Q: The target is the FAD assembly factor SdhE from Sterolibacterium: MNMNPPVLSPGRLRWHSRRALLELDLVLERFWQRQEQDGKPLDDEQAQILGELLQLEDHDLWDMLCGRQAVADPRWQALVATLAKV

The starting design is a 71-residue minibinder: QSEQEELRREYKEGVRKQLARFKSPKKRKKFEEASIAALEEVEKDPNLSEDEAYLILDKKVKKIARRIAAQ

Modelled complex:
Amino acid sequence: MNMNPPVLSPGRLRWHSRRALLELDLVLERFWQRQEQDGKPLDDEQAQILGELLQLEDHDLWDMLCGRQAVADPRWQALVATLAKV
Amino acid sequence: QSEQEELRREYKEGVRKQLARFKSPKKRKKFEEASIAALEEVEKDPNLSEDEAYLILDKKVKKIARRIAAQ
Repeated sequence: MNMNPPVLSPGRLRWHSRRALLELDLVLERFWQRQEQDGKPLDDEQAQILGELLQLEDHDLWDMLCGRQAVADPRWQALVATLAKV
Repeated sequence: QSEQEELRREYKEGVRKQLARFKSPKKRKKFEEASIAALEEVEKDPNLSEDEAYLILDKKVKKIARRIAAQ
């Protein structure tokens, strides 16, 4: 059928959250700080979706977070909403 | 060996994604060189897990970026 790509570890996801676009870098940093405070790891689906979002170019991801662009995949909706509120 | 080479390549890709924050080629080169030196330092500790290594590297690279941006 199909095979999902491997889910990246939290450390790899956090590393790929560093971005040249400063506003986006700050949002992702606040997300990870919140995750640390919460103490609950991302489940596999959340980690896979974050990995997909992190493959987007900075301005495409930022435009979705700030509402200038529609969320491209319905599976992304919940995590995009979370990132927009941090 | 080949696992270490894959880690180095993935880390360097992340470094490259950040280069656009610096407009000067000189600052980009400084950032890249300092980030590679940080990786080499972390690689010397065989007791670090992958996640621990990336956490340390994330902190080191943030400091490097701040220092270079202030120059």

Where do they meet?

A: Binder helices 1 and 3 flank the target's W15, on a mostly helical surface rich in arginine, including target R12, R14 and R18. Target D25 and E29 add negative charge. Every structure and outcome here is a computer prediction, not a measurement.

Q: What does the first round, K62I, do?

A: Binder K62 forms a salt bridge with target E29 but sits near the positive R14 and R18. The modelled interface improves greatly, making this the baseline for further edits. Isoleucine rests against target R18 and E29, probably replacing charge repulsion with packing.

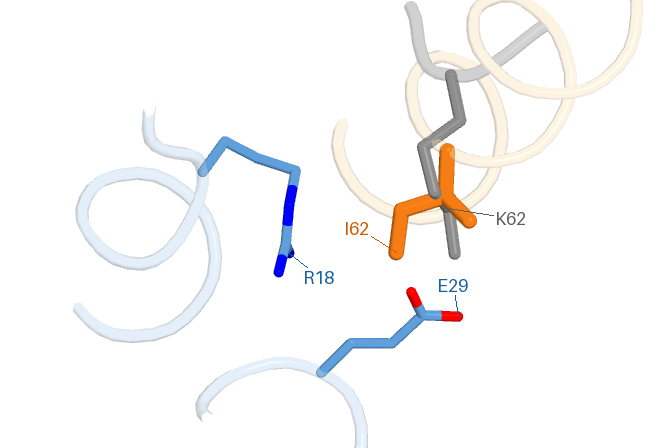
K62I beside target R18 and E29, with the old side chain gray, the new one orange and target residues blue. These views use one predicted model apiece and draw its polar contacts as dashes; only those that persist from model to model count as bonds in the text.

Q: And D51I with I62A?

A: Binder D51 hydrogen-bonds to target S9 and the G11 backbone, while I62 meets target R18 and E29. The predicted loss is large. I51 only grazes target G11, and A62 has no stable contact. Lost hydrogen bonds, lost packing or both could be responsible.

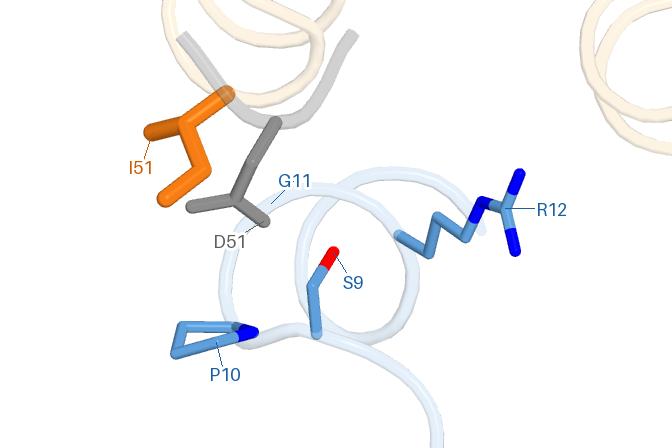
D51I near target S9, P10 and G11.

Q: What about R66Y?

A: Binder R66 pairs with target E29. The modelled interface deteriorates sharply. Tyrosine finds no lasting partner, and elsewhere helix 3 loses packing against target R14 and a salt bridge to target E36, so the cost may extend beyond the edited position.

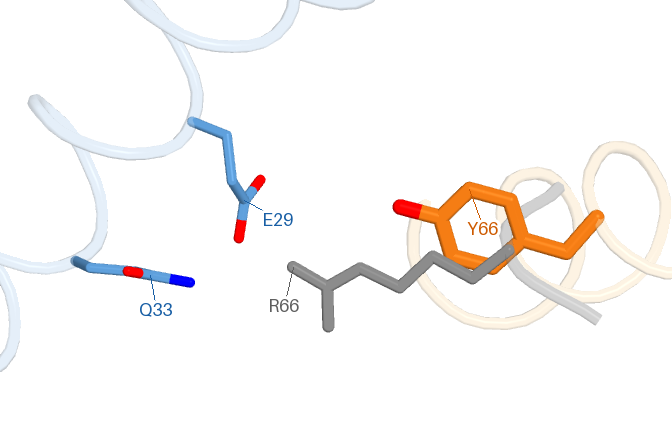
R66Y with target E29 and Q33.

Q: How do V15I and R66E fare together?

A: Binder V15 touches target W15, and R66 bridges to target E29. The result is a predicted loss. I15 keeps its contact, whereas E66 makes none. Either the charge reversal or the added bulk might matter.

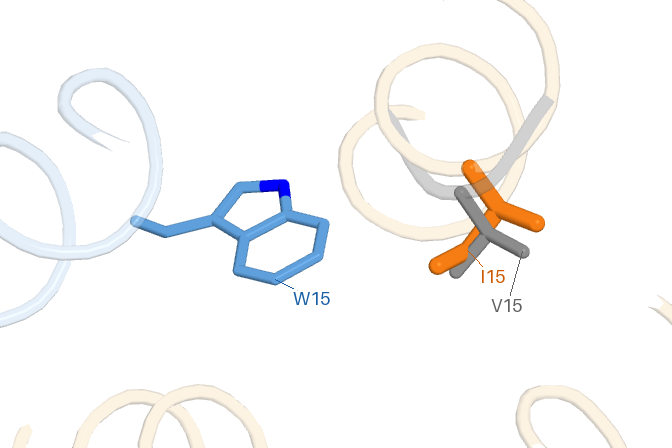
V15I beside target W15.

Q: What happens with L55F?

A: Binder L55 lies against target R14. The prediction is about level, so the baseline keeps leucine. Phenylalanine touches the same arginine, apparently adding little.

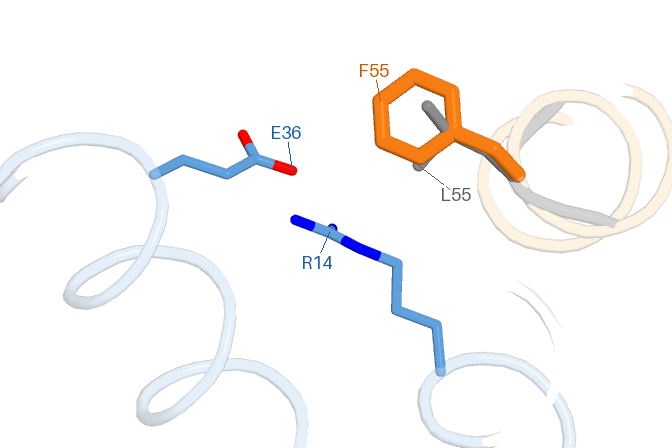
L55F with target R14 and E36.

Q: And G14L, in helix 1?

A: Binder G14 just brushes target W15. This brings a large predicted loss. Leucine reaches target W15 and H16, but binder V15 and V61 both lose the tryptophan. Glycine probably leaves room for that ring to settle between the helices.

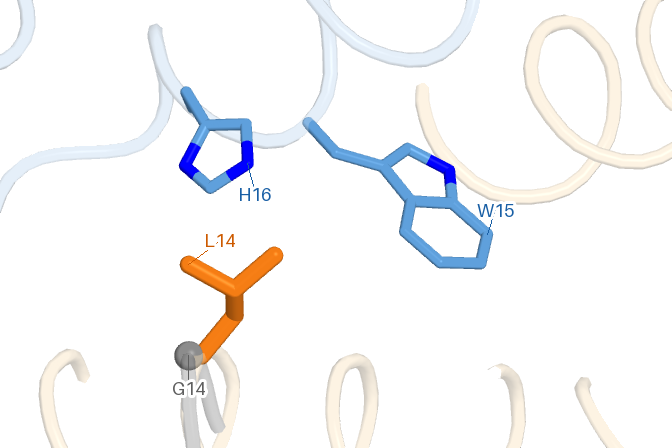
G14L beside target W15 and H16.

Q: What follows from E10K with D58Q?

A: Binder E10 pairs with target R12 and hydrogen-bonds to H16; binder D58 touches target R14 and pairs with R18. The modelled interface deteriorates severely. The binder cannot be placed reliably, so new contacts are unknown. Removing two acids and adding a lysine plausibly suits this positive surface poorly.

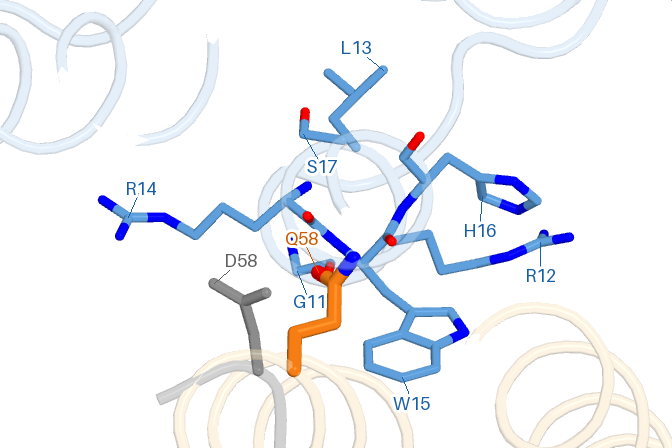
D58Q laid onto the earlier design's pose, with target residues G11 through S17.

Q: How about E10Q with R66K?

A: Binder E10 engages target R12 and H16, and R66 engages target E29. The modelled interface deteriorates. Lysine preserves its salt bridge, while glutamine merely skims target R12 and W15. That points toward the missing acid, although neither edit is isolated.

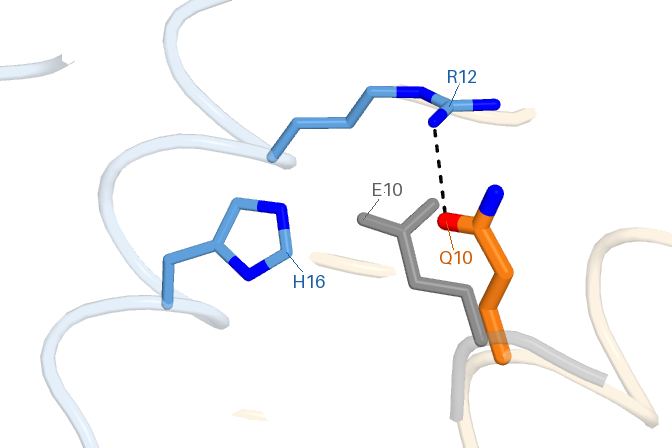
E10Q with target R12 and H16.

Q: And Y54I with I62E?

A: Binder Y54 covers target G11, R12 and W15, and I62 meets target R18 and E29. A large predicted loss follows. I54 keeps the same partners, but E62 holds none. A smaller surface at 54 or an acid near target E29 could each contribute.

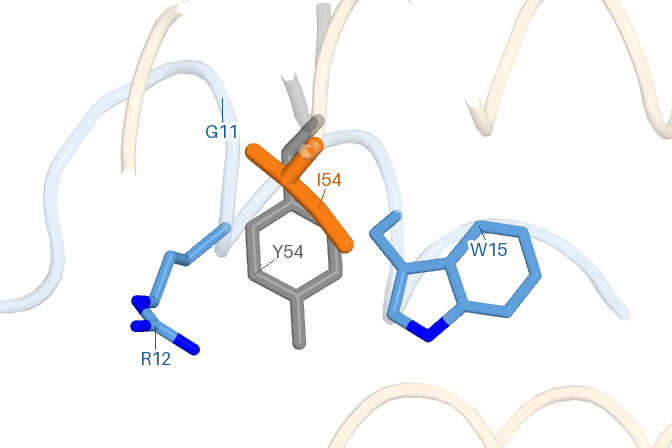
Y54I against target G11, R12 and W15.

Q: What does D58N do alone?

A: Binder D58 has its salt bridge to target R18. The modelled interface is essentially unchanged, and the baseline stays. Asparagine hydrogen-bonds to target R18 and still touches R14, suggesting that a small polar group can stand in for the charge.

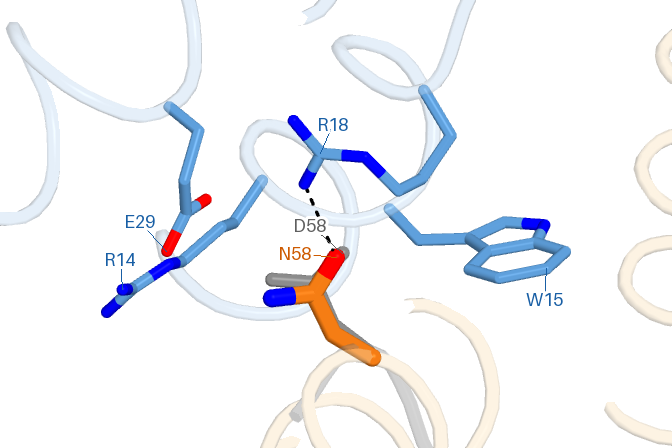
D58N among target R14, W15, R18 and E29.

Q: And V61I?

A: Binder V61 sits against target W15. The edit gives a predicted loss. Isoleucine touches the same ring, so the contacts leave this unexplained; the space may be tight.

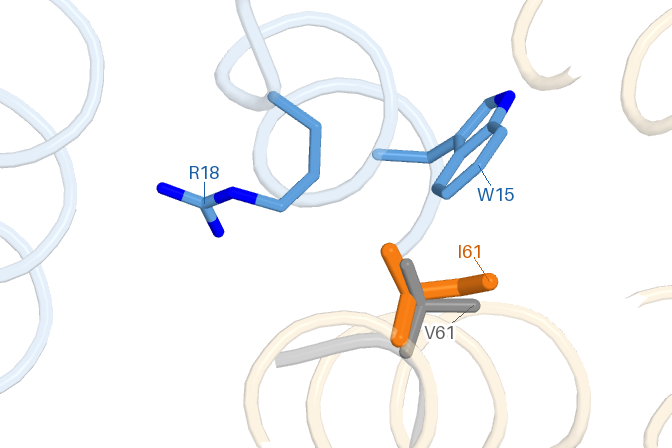
V61I with target W15 and R18.

Q: What about D51E with D58R?

A: Binder D51 hydrogen-bonds to target S9 and G11, and D58 pairs with target R18. The modelled interface deteriorates greatly. E51 retains both hydrogen bonds, whereas R58 puts positive charge beside target R14 and R18. Repulsion is the likelier cause, though the edits come together.

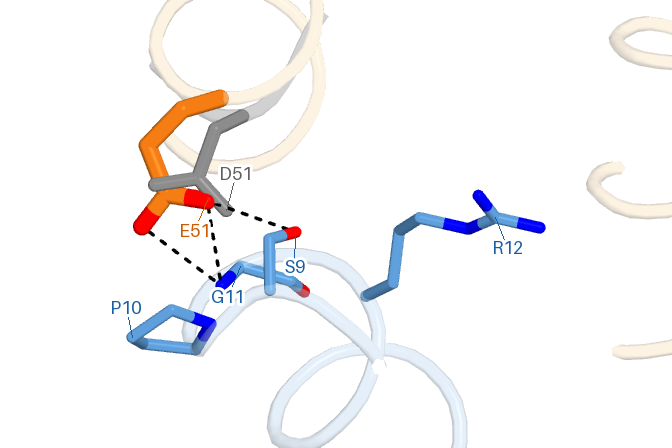
D51E near target S9, P10 and G11.

Q: How does D58G fare?

A: Binder D58 nestles against target R14 and R18. Here the predicted loss is large. Glycine scarcely reaches target W15 and R18, and the salt bridge disappears. Unlike asparagine, it offers no side-chain hydrogen bond, and it may also loosen the helix.

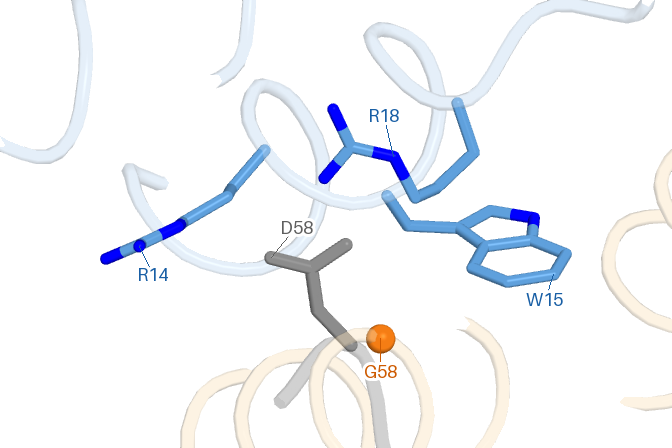
D58G with target R14, W15 and R18.

Q: And R21Y with D58Y?

A: Binder R21 touches target A20 and pairs with D25; binder D58 pairs with target R18. The modelled interface deteriorates markedly. Y21 meets target A20 and L22, and Y58 meets target R14, W15 and R18. The new packing apparently cannot replace the lost polar interactions, but each edit's share is unknown.

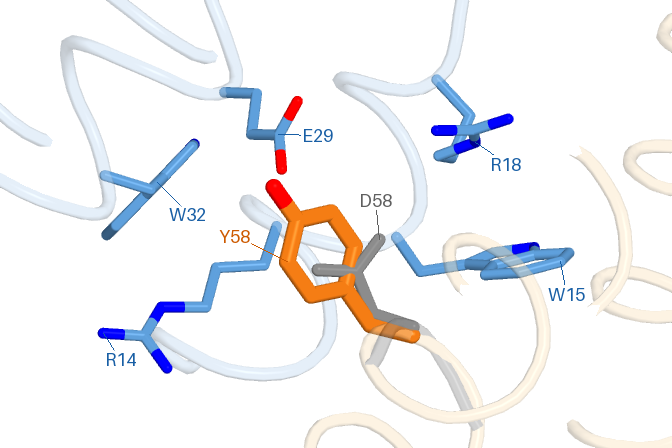
D58Y among target R14, W15, R18, E29 and W32.

Q: What does A20D change?

A: The binder's A20 makes only glancing contact with the target's A20. The prediction hardly moves, and alanine stays. Aspartate is similarly peripheral, which probably explains the indifference.

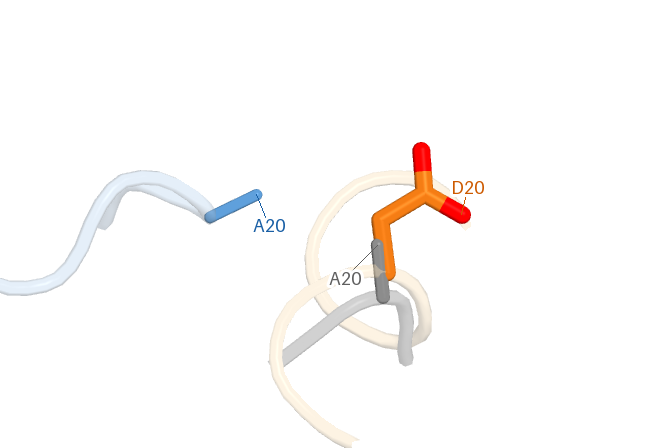
Binder edit A20D beside target A20.

Q: How about R21L with I62W?

A: Binder R21 contacts target A20 and D25, and I62 contacts target R18 and E29. This is a predicted gain, and both edits enter the baseline. L21 now lies against target L22, and W62 against target L26 and E29. Covering these leucines may outweigh the salt bridges lost by binder R21 and R66, though neither edit can be credited alone.

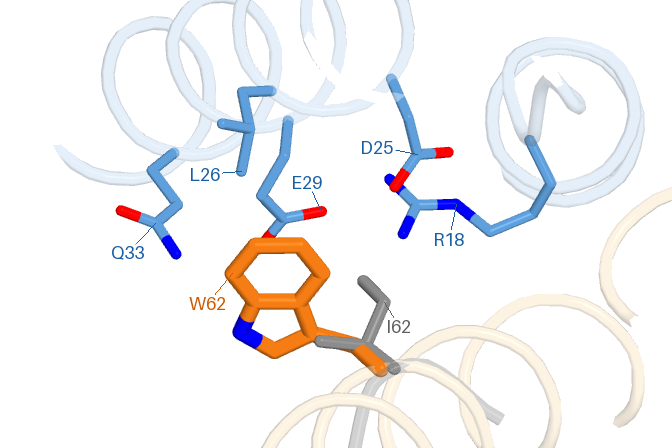
I62W with target R18, D25, L26, E29 and Q33.

Q: And E10D?

A: In the new baseline, binder E10 pairs with target R12, hydrogen-bonds to H16 and makes a backbone hydrogen bond to W15. The modelled interface deteriorates sharply. Aspartate keeps the first two interactions but loses the third. Its shorter reach may shift helix 1, so charge alone seems insufficient.

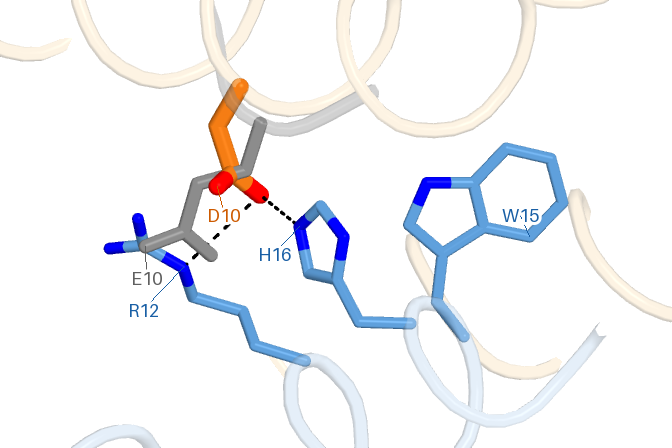
E10D with target R12, W15 and H16, the old binder laid onto the new pose.

Q: Which design comes out best overall?

A: The one carrying R21L and K62W relative to the start, a large predicted gain: QSEQEELRREYKEGVRKQLALFKSPKKRKKFEEASIAALEEVEKDPNLSEDEAYLILDKKVWKIARRIAAQ

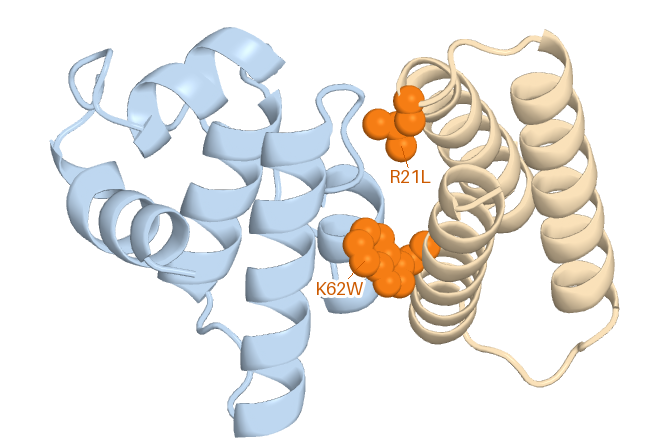
The final complex, with the target pale blue, the binder pale orange and side chains that differ from the start as orange spheres.

Q: So what does this target want from a binder?

A: The predictions favor a snug pocket for target W15, lined by binder Y11, V15, Y54 and V61, with G14 leaving room. Around it they favor polar partners: glutamate at binder position 10 for target R12 and H16, and aspartate or asparagine at 58 for target R18. Binder D51 supplies hydrogen bonds to target S9 and G11, though it is never edited alone. Position 62 does well with a substantial hydrophobic side chain, best as tryptophan alongside leucine at 21, the pair reaching target L26 and L22.

Binder positions 20 and 55 tolerate the edits tried. The predictions disfavor extra bulk at 14 or 61, a shorter acid at 10, glycine at 58 and tyrosine at 66, as well as combinations that put positive charge at 10 or 58, facing the target's arginines.